Fitting a minibinder to a RelE/ParE family toxin

A loop arginine, close to a leucine and a phenylalanine, marks this site on a Poribacteria bacterium protein, a RelE/ParE family toxin of a type II toxin-antitoxin system. Nothing here is measured in a laboratory: structures and binding outcomes are all computed predictions.

Target sequence: MSTTSSLAAKSGSPNAPLRRPVPEASVSPEAQTQLDAIYDYVADRDPEAARRMSRRFDEVFLLLANTPHLGRDRSRLLPGARSFAVGNYVVFYSPIAGGIEVHRVLYGGRDLERAARE

Starting 88-residue binder: DDEDFYRAMEVMFREYMPPDELEELMEAAREYGPEIKALFNSAVEAYNRGEFDDDDDEGEVDQRRRFIRRLIQRLRQLVRRLRRQRQQ

Folding the sequences together gives this model.
Amino acid sequence: MSTTSSLAAKSGSPNAPLRRPVPEASVSPEAQTQLDAIYDYVADRDPEAARRMSRRFDEVFLLLANTPHLGRDRSRLLPGARSFAVGNYVVFYSPIAGGIEVHRVLYGGRDLERAARE
Amino acid sequence: DDEDFYRAMEVMFREYMPPDELEELMEAAREYGPEIKALFNSAVEAYNRGEFDDDDDEGEVDQRRRFIRRLIQRLRQLVRRLRRQRQQ
């Protein structure tokens, strides 16, 4: 969509919503289940903290989609994979065309090698 | 892009410093952009190669926390040095 009023260039032009493809985080079913469990656990104690945590994960996923190499290299567990800590949790993901794929979100005290095999 | 870099830096540091201190650091980071980017990118590359804190018994959350705190300290020191140079 390089020629629409909203696309192609970063400079000078009126900003329309999608001037370039927006990097995306594709969250696997396993990672979403893990996120839901985290949010439920936190919300049981403090619903507002759960909402803040949800926003933080969304923010981190967008960050990683834009800057995939911020995470630590985990290629020994899965070729091309990386990990990034968010609070006491670890996001296990891979860069892909157009962003990232989030594989798992795990409590940080767990063995990442064992969790990657699950 | 420069704005992508500063957004990444801000998101990375938010959990590790008070909001007012982060705001001050981000202002300095924009003022001394090239020097800040060089240090930040070099540190991230070293961390990703495993050159930073190779303690096998430390979990990733603790390794990341220590890496980020050290990086913040290094960036603050750089800012102080650059400001002294500019005030000459």

That arginine, target R72, meets binder Y47 and Q63. The binder's first helix lies against target E59, L63 and L70, its third meets the loop carrying R72, and its fourth crosses the strand holding F84. Each mutant is made from the current lead and compared with it, beginning with this design.

Problem: What do E to K at position 60 and V to F at position 61 do in the binder's fourth helix?

Solution: The mutant ranks far worse and cannot be placed reliably on the target. Binder E60 normally forms a salt bridge with target R74, which lysine would probably repel. Phenylalanine may also crowd the valine's space beside target N88 and G108.

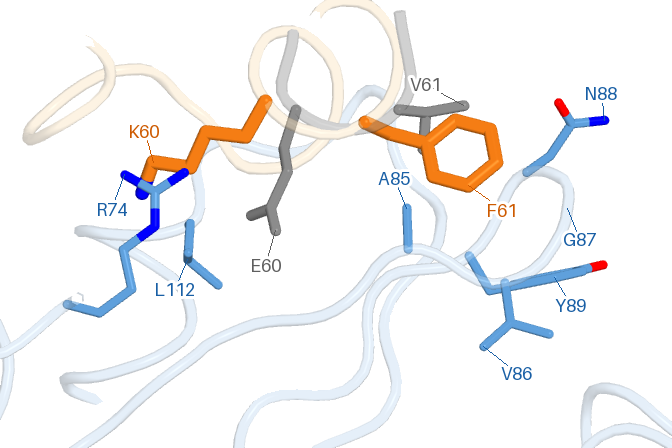
E to K at position 60 and V to F at position 61 are overlaid on the earlier pose near target R74 and N88, with old side chains gray, new ones orange and target residues blue. The close-ups each come from a single predicted structure, whose polar contacts are dashed; the discussion ignores those that don't recur across predictions.

Problem: How about A to F at position 8 with V to L at position 61?

Solution: This also ranks far worse, leaving the binding arrangement uncertain. Binder A8, in the first helix, only grazes target L63, T67 and L70. Both mutations add bulk, so crowding at either position is plausible.

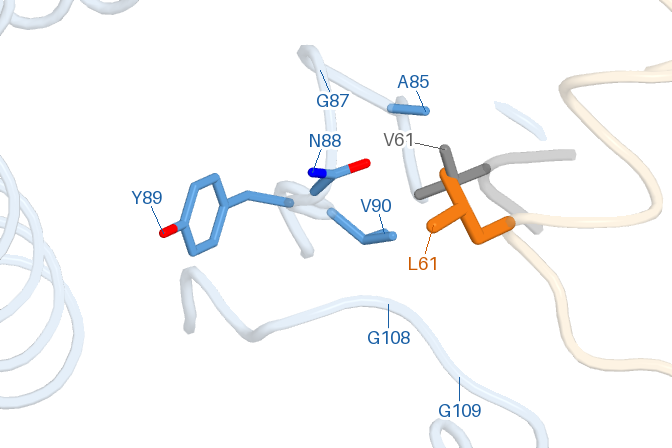
V to L at position 61 appears beside target N88, Y89 and G108.

Problem: What follows from V to I at position 44 and G to D at position 59?

Solution: The pair ranks better and becomes the current lead. In the third helix, valine's packing against target L70 gives way to isoleucine's light contact with H69 and L70. Binder loop residue D59 brushes target G108 and G109, whereas glycine has no lasting contact. Such faint contacts do not explain the gain.

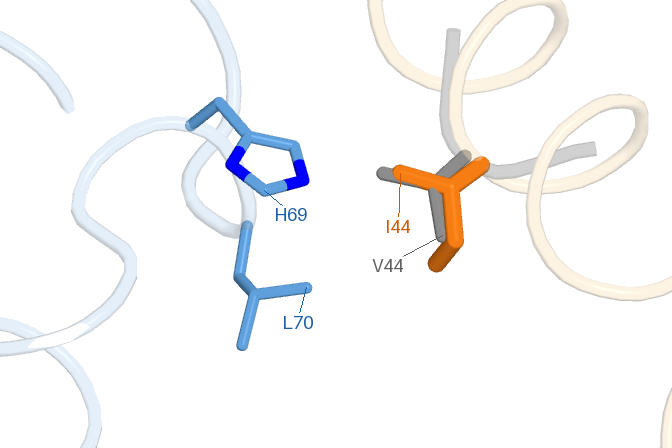
V to I at position 44 is shown with target H69 and L70.

Problem: How does the first helix take A to Y at position 8 and V to D at position 11?

Solution: The design ranks far worse, with no dependable placement. Binder V11 rests against target E59 and L63, so aspartate would bring negative charge beside an acid and a hydrophobic side chain. The bulky tyrosine may contribute too.

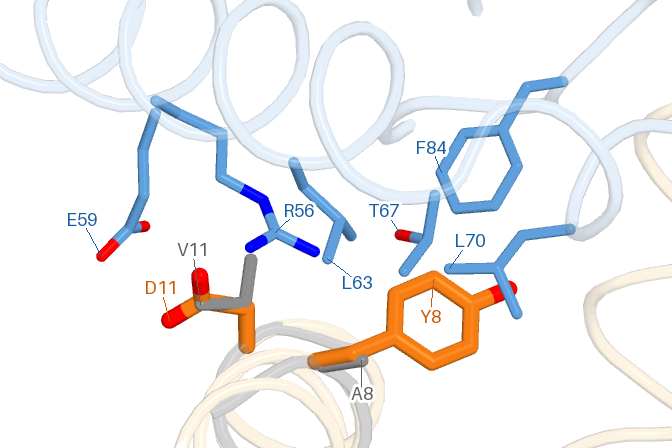
A to Y at position 8 and V to D at position 11 are overlaid on the earlier pose near target E59, L63 and L70.

Problem: What about D to Q at position 1 with V to R at position 11?

Solution: Again the mutant ranks far worse, and its pose is unresolved. Binder D1 has no regular partner on the target, so suspicion falls on replacing the compact valine beside target L63 with a long, charged chain.

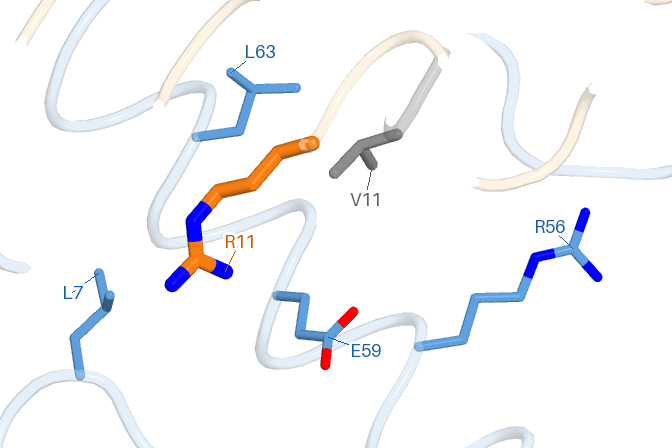
V to R at position 11 appears among target R56, E59 and L63.

Problem: What happens with E to G at position 60 and Q to E at position 63?

Solution: Together they rank far worse, and no trustworthy complex emerges. Glycine removes the side chain that engages target R74, S83 and V90, and may loosen the fourth helix. Binder Q63, which hydrogen bonds to target R72, changes too, so the causes cannot be separated.

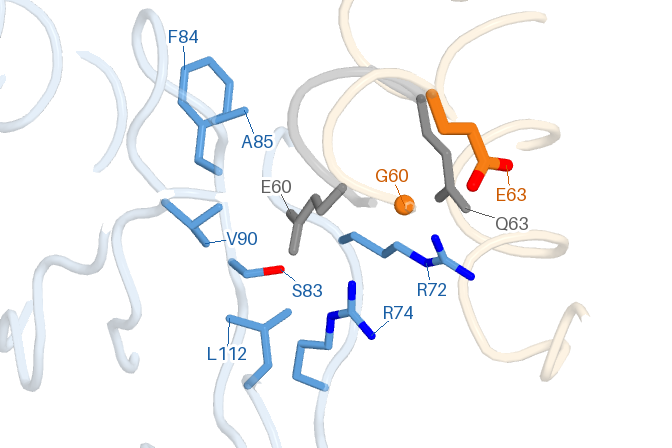
E to G at position 60 and Q to E at position 63 are overlaid on the earlier pose near target R72, R74 and S83.

Problem: How do D to W at position 53 and E to Y at position 60 fare?

Solution: They rank worse. At binder loop position 53, packing replaces a salt bridge to target R72. Binder Y60 lies against target R72, A85 and V90 but gives up glutamate's bonds to R74 and S83, while binder Q63 loses its hydrogen bond. Aromatic contact apparently does not repay these combined polar losses.

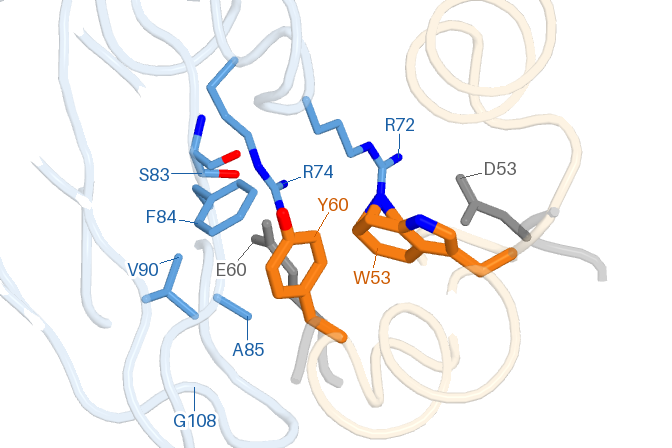
D to W at position 53 and E to Y at position 60 are drawn with target R72, R74 and V90.

Problem: What if D to W at position 53 comes with D to H at position 4?

Solution: The mutant ranks about the same and is not kept. In the first helix, histidine leans on target N66 in place of aspartate's hydrogen bond, and tryptophan again lies against target R72. This tolerance suggests that position 60 accounts for the previous setback.

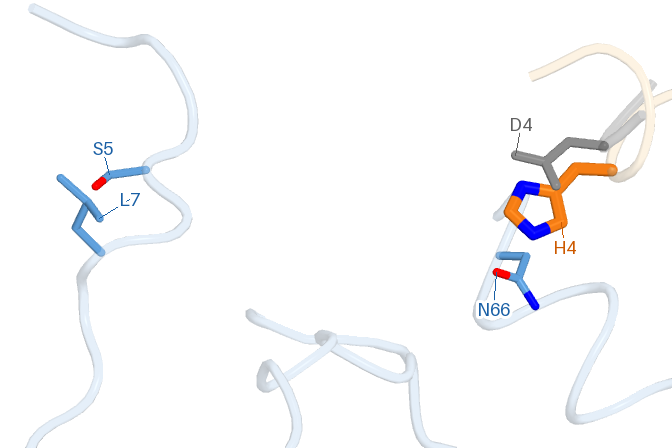
D to H at position 4 is shown near target S5, L7 and N66.

Problem: Where do D to Q at position 1 and E to A at position 60 leave the design?

Solution: It ranks worse. Neither residue at binder position 1 keeps contact with the target. Alanine merely skims target R74, G109 and L112, making the missing salt bridge and hydrogen bond the likelier cause.

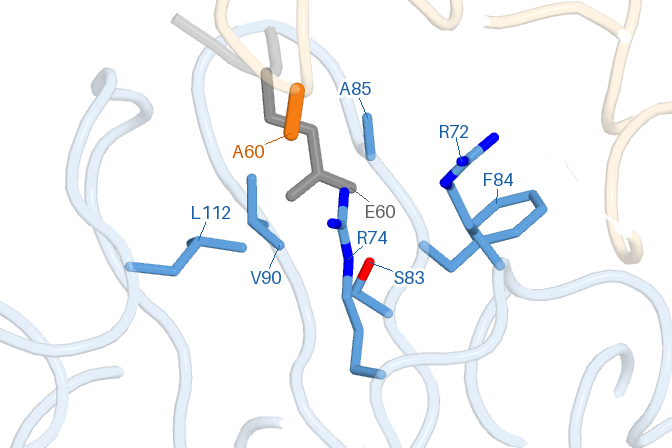
E to A at position 60 appears with target R74, S83 and L112.

Problem: What comes of E to D at position 15 and R to Y at position 64?

Solution: This mutant ranks far better and becomes the current lead. Binder loop residue D15 keeps the salt bridge to target R56 but drops a hydrogen bond to the G87 backbone. In the fourth helix, Y64 loses arginine's bond to the target L70 backbone and still covers F84 and A85. An aromatic ring may suit that hydrophobic patch better than a charge, though neither mutation is tested alone.

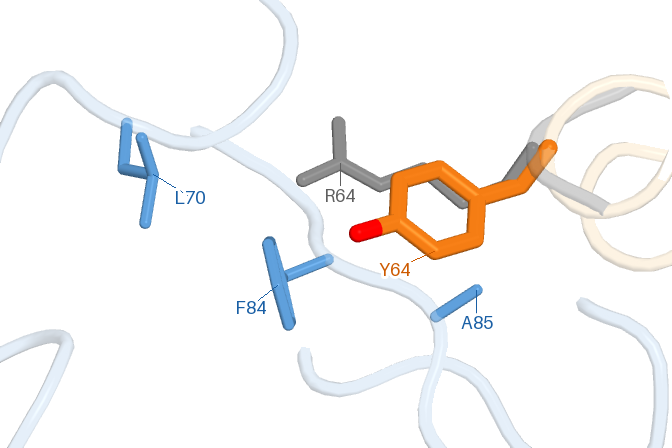
R to Y at position 64 is drawn beside target L70, F84 and A85.

Problem: How does this lead respond to V to R at position 11 and A to V at position 29?

Solution: The result ranks far worse. Position 29, in the second helix, has no persistent target contact either way. Binder R11 gains a salt bridge to target E59 but loses valine's contacts with L63 and R56, and binder V61 parts from target Y89. A snug fit seems to matter more here than charge pairing.

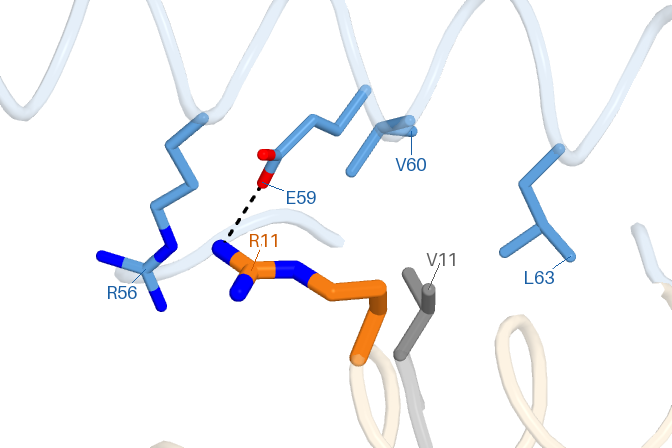
V to R at position 11 is shown with target R56, E59, V60 and L63.

Problem: What about R to E at position 14 with V to Y at position 61?

Solution: The pair ranks far worse, without a credible docking arrangement. Although binder R14 sits near the like charge of target R56, it forms a salt bridge with E59 that glutamate cannot make. Tyrosine may also overfill the space at target N88, Y89 and G108.

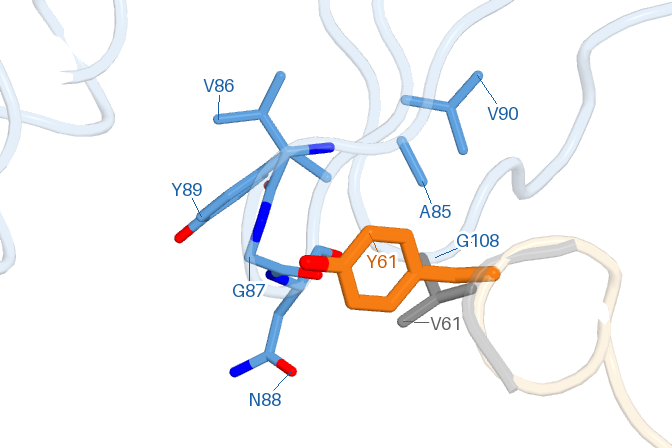
V to Y at position 61 is overlaid on the earlier pose near target N88, Y89 and G108.

Problem: What do A to L at position 8 and V to T at position 11 bring?

Solution: The mutant ranks worse. Binder L8 gains packing against target L63 and L70, and T11 keeps valine's contacts, so local contacts offer little explanation. Threonine's polarity may carry a cost, as may the hydrogen bond lost between binder N48 and the target G71 backbone.

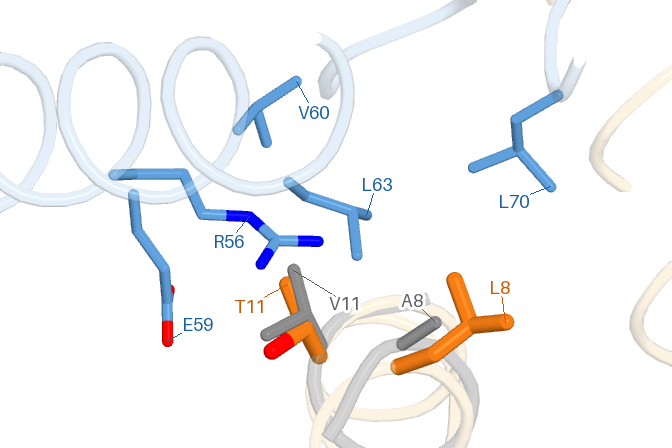
A to L at position 8 and V to T at position 11 appear near target E59, L63 and L70.

Problem: How do V to S at position 11 and Q to K at position 63 compare with the current lead?

Solution: They rank far worse. Serine adds a hydrogen bond to target R56 but gives up packing against E59 and L63. Lysine replaces a hydrogen bond to target R72 with a nearby like charge. Either could hurt, and binder V61 also loses touch with target Y89.

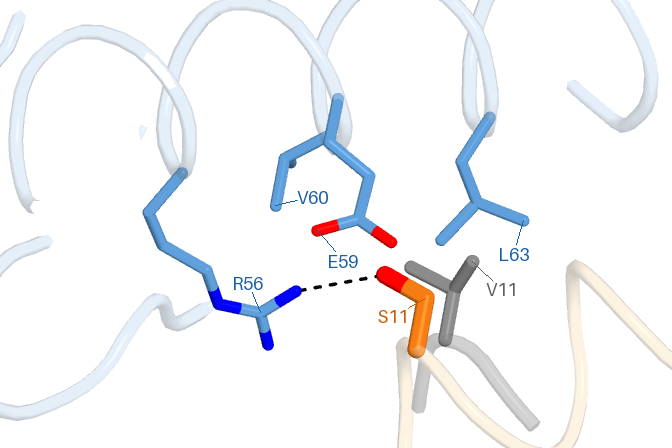
V to S at position 11 is drawn among target R56, E59 and L63.

Problem: What is the effect of D to F at position 15 and I to R at position 44?

Solution: The design ranks worse. Phenylalanine settles against target R56, V86 and G87 at the expense of the salt bridge. Binder R44 presses on target L70, while binder N48 loses its bond to the target H69 backbone. The polar losses may outweigh the added packing.

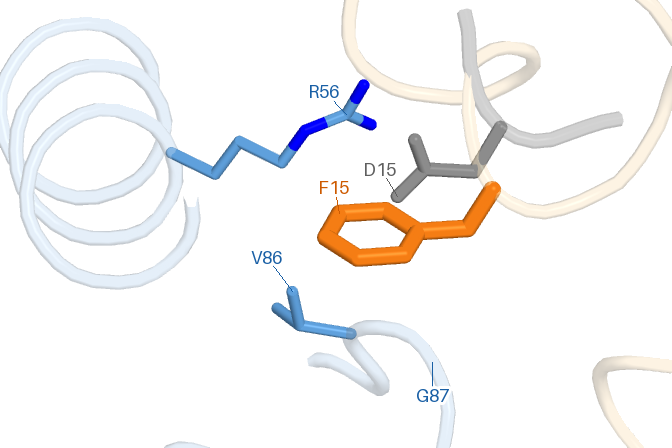
D to F at position 15 appears beside target R56, V86 and G87.

Problem: What happens with D to S at position 15 and N to E at position 48?

Solution: This combination ranks far worse, and its position on the target is unclear. Serine cannot form the salt bridge to target R56. Binder N48, in the third helix, hydrogen bonds to the backbone of target H69, L70 and G71, a role glutamate may fill poorly because its side chain lacks a donor.

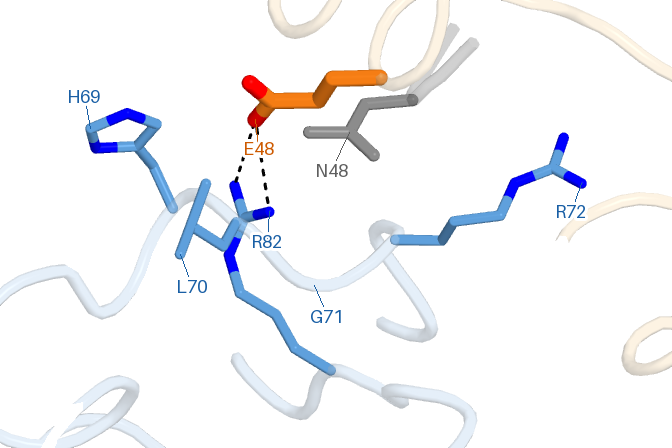
N to E at position 48 is shown with target H69, L70, G71 and R72.

The best design carries E to D at position 15, V to I at position 44, G to D at position 59 and R to Y at position 64. It ranks far better than the start, and its interface is predicted with confidence.

Final sequence: DDEDFYRAMEVMFRDYMPPDELEELMEAAREYGPEIKALFNSAIEAYNRGEFDDDDDEDEVDQYRRFIRRLIQRLRQLVRRLRRQRQQ

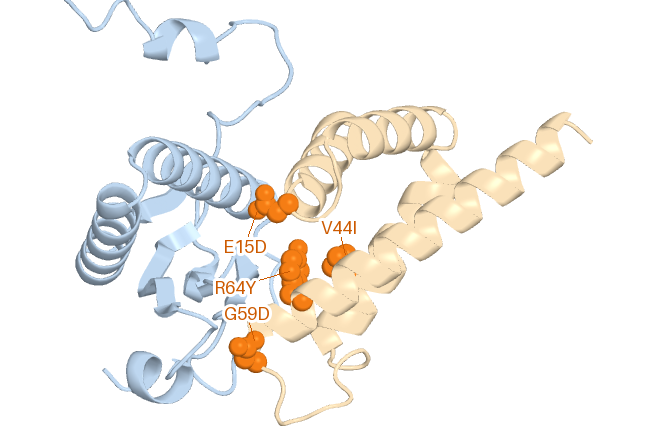
The whole final complex shows the target in pale blue and the binder in pale orange, with side chains changed from the start as orange spheres.

The predictions favor close packing bordered by well-placed polar groups. Keep compact valines at binder position 11, against target E59 and L63, and position 61, against target N88, Y89 and G108. Tyrosine at binder position 64 appears to suit target F84 and A85, though it shares its credit with binder D15.

Around these, the predictions favor acids at binder positions 60 and 15, facing target R74 and R56, and amides at positions 48 and 63 for the target loop from H69 to R72. Binder positions 4 and 53 seem more forgiving. They disfavor polar or charged residues at 11, extra bulk at 61, loss of the acid at 60, and lysine facing the target's arginines. Because every mutant changes two positions, each of these preferences remains an inference.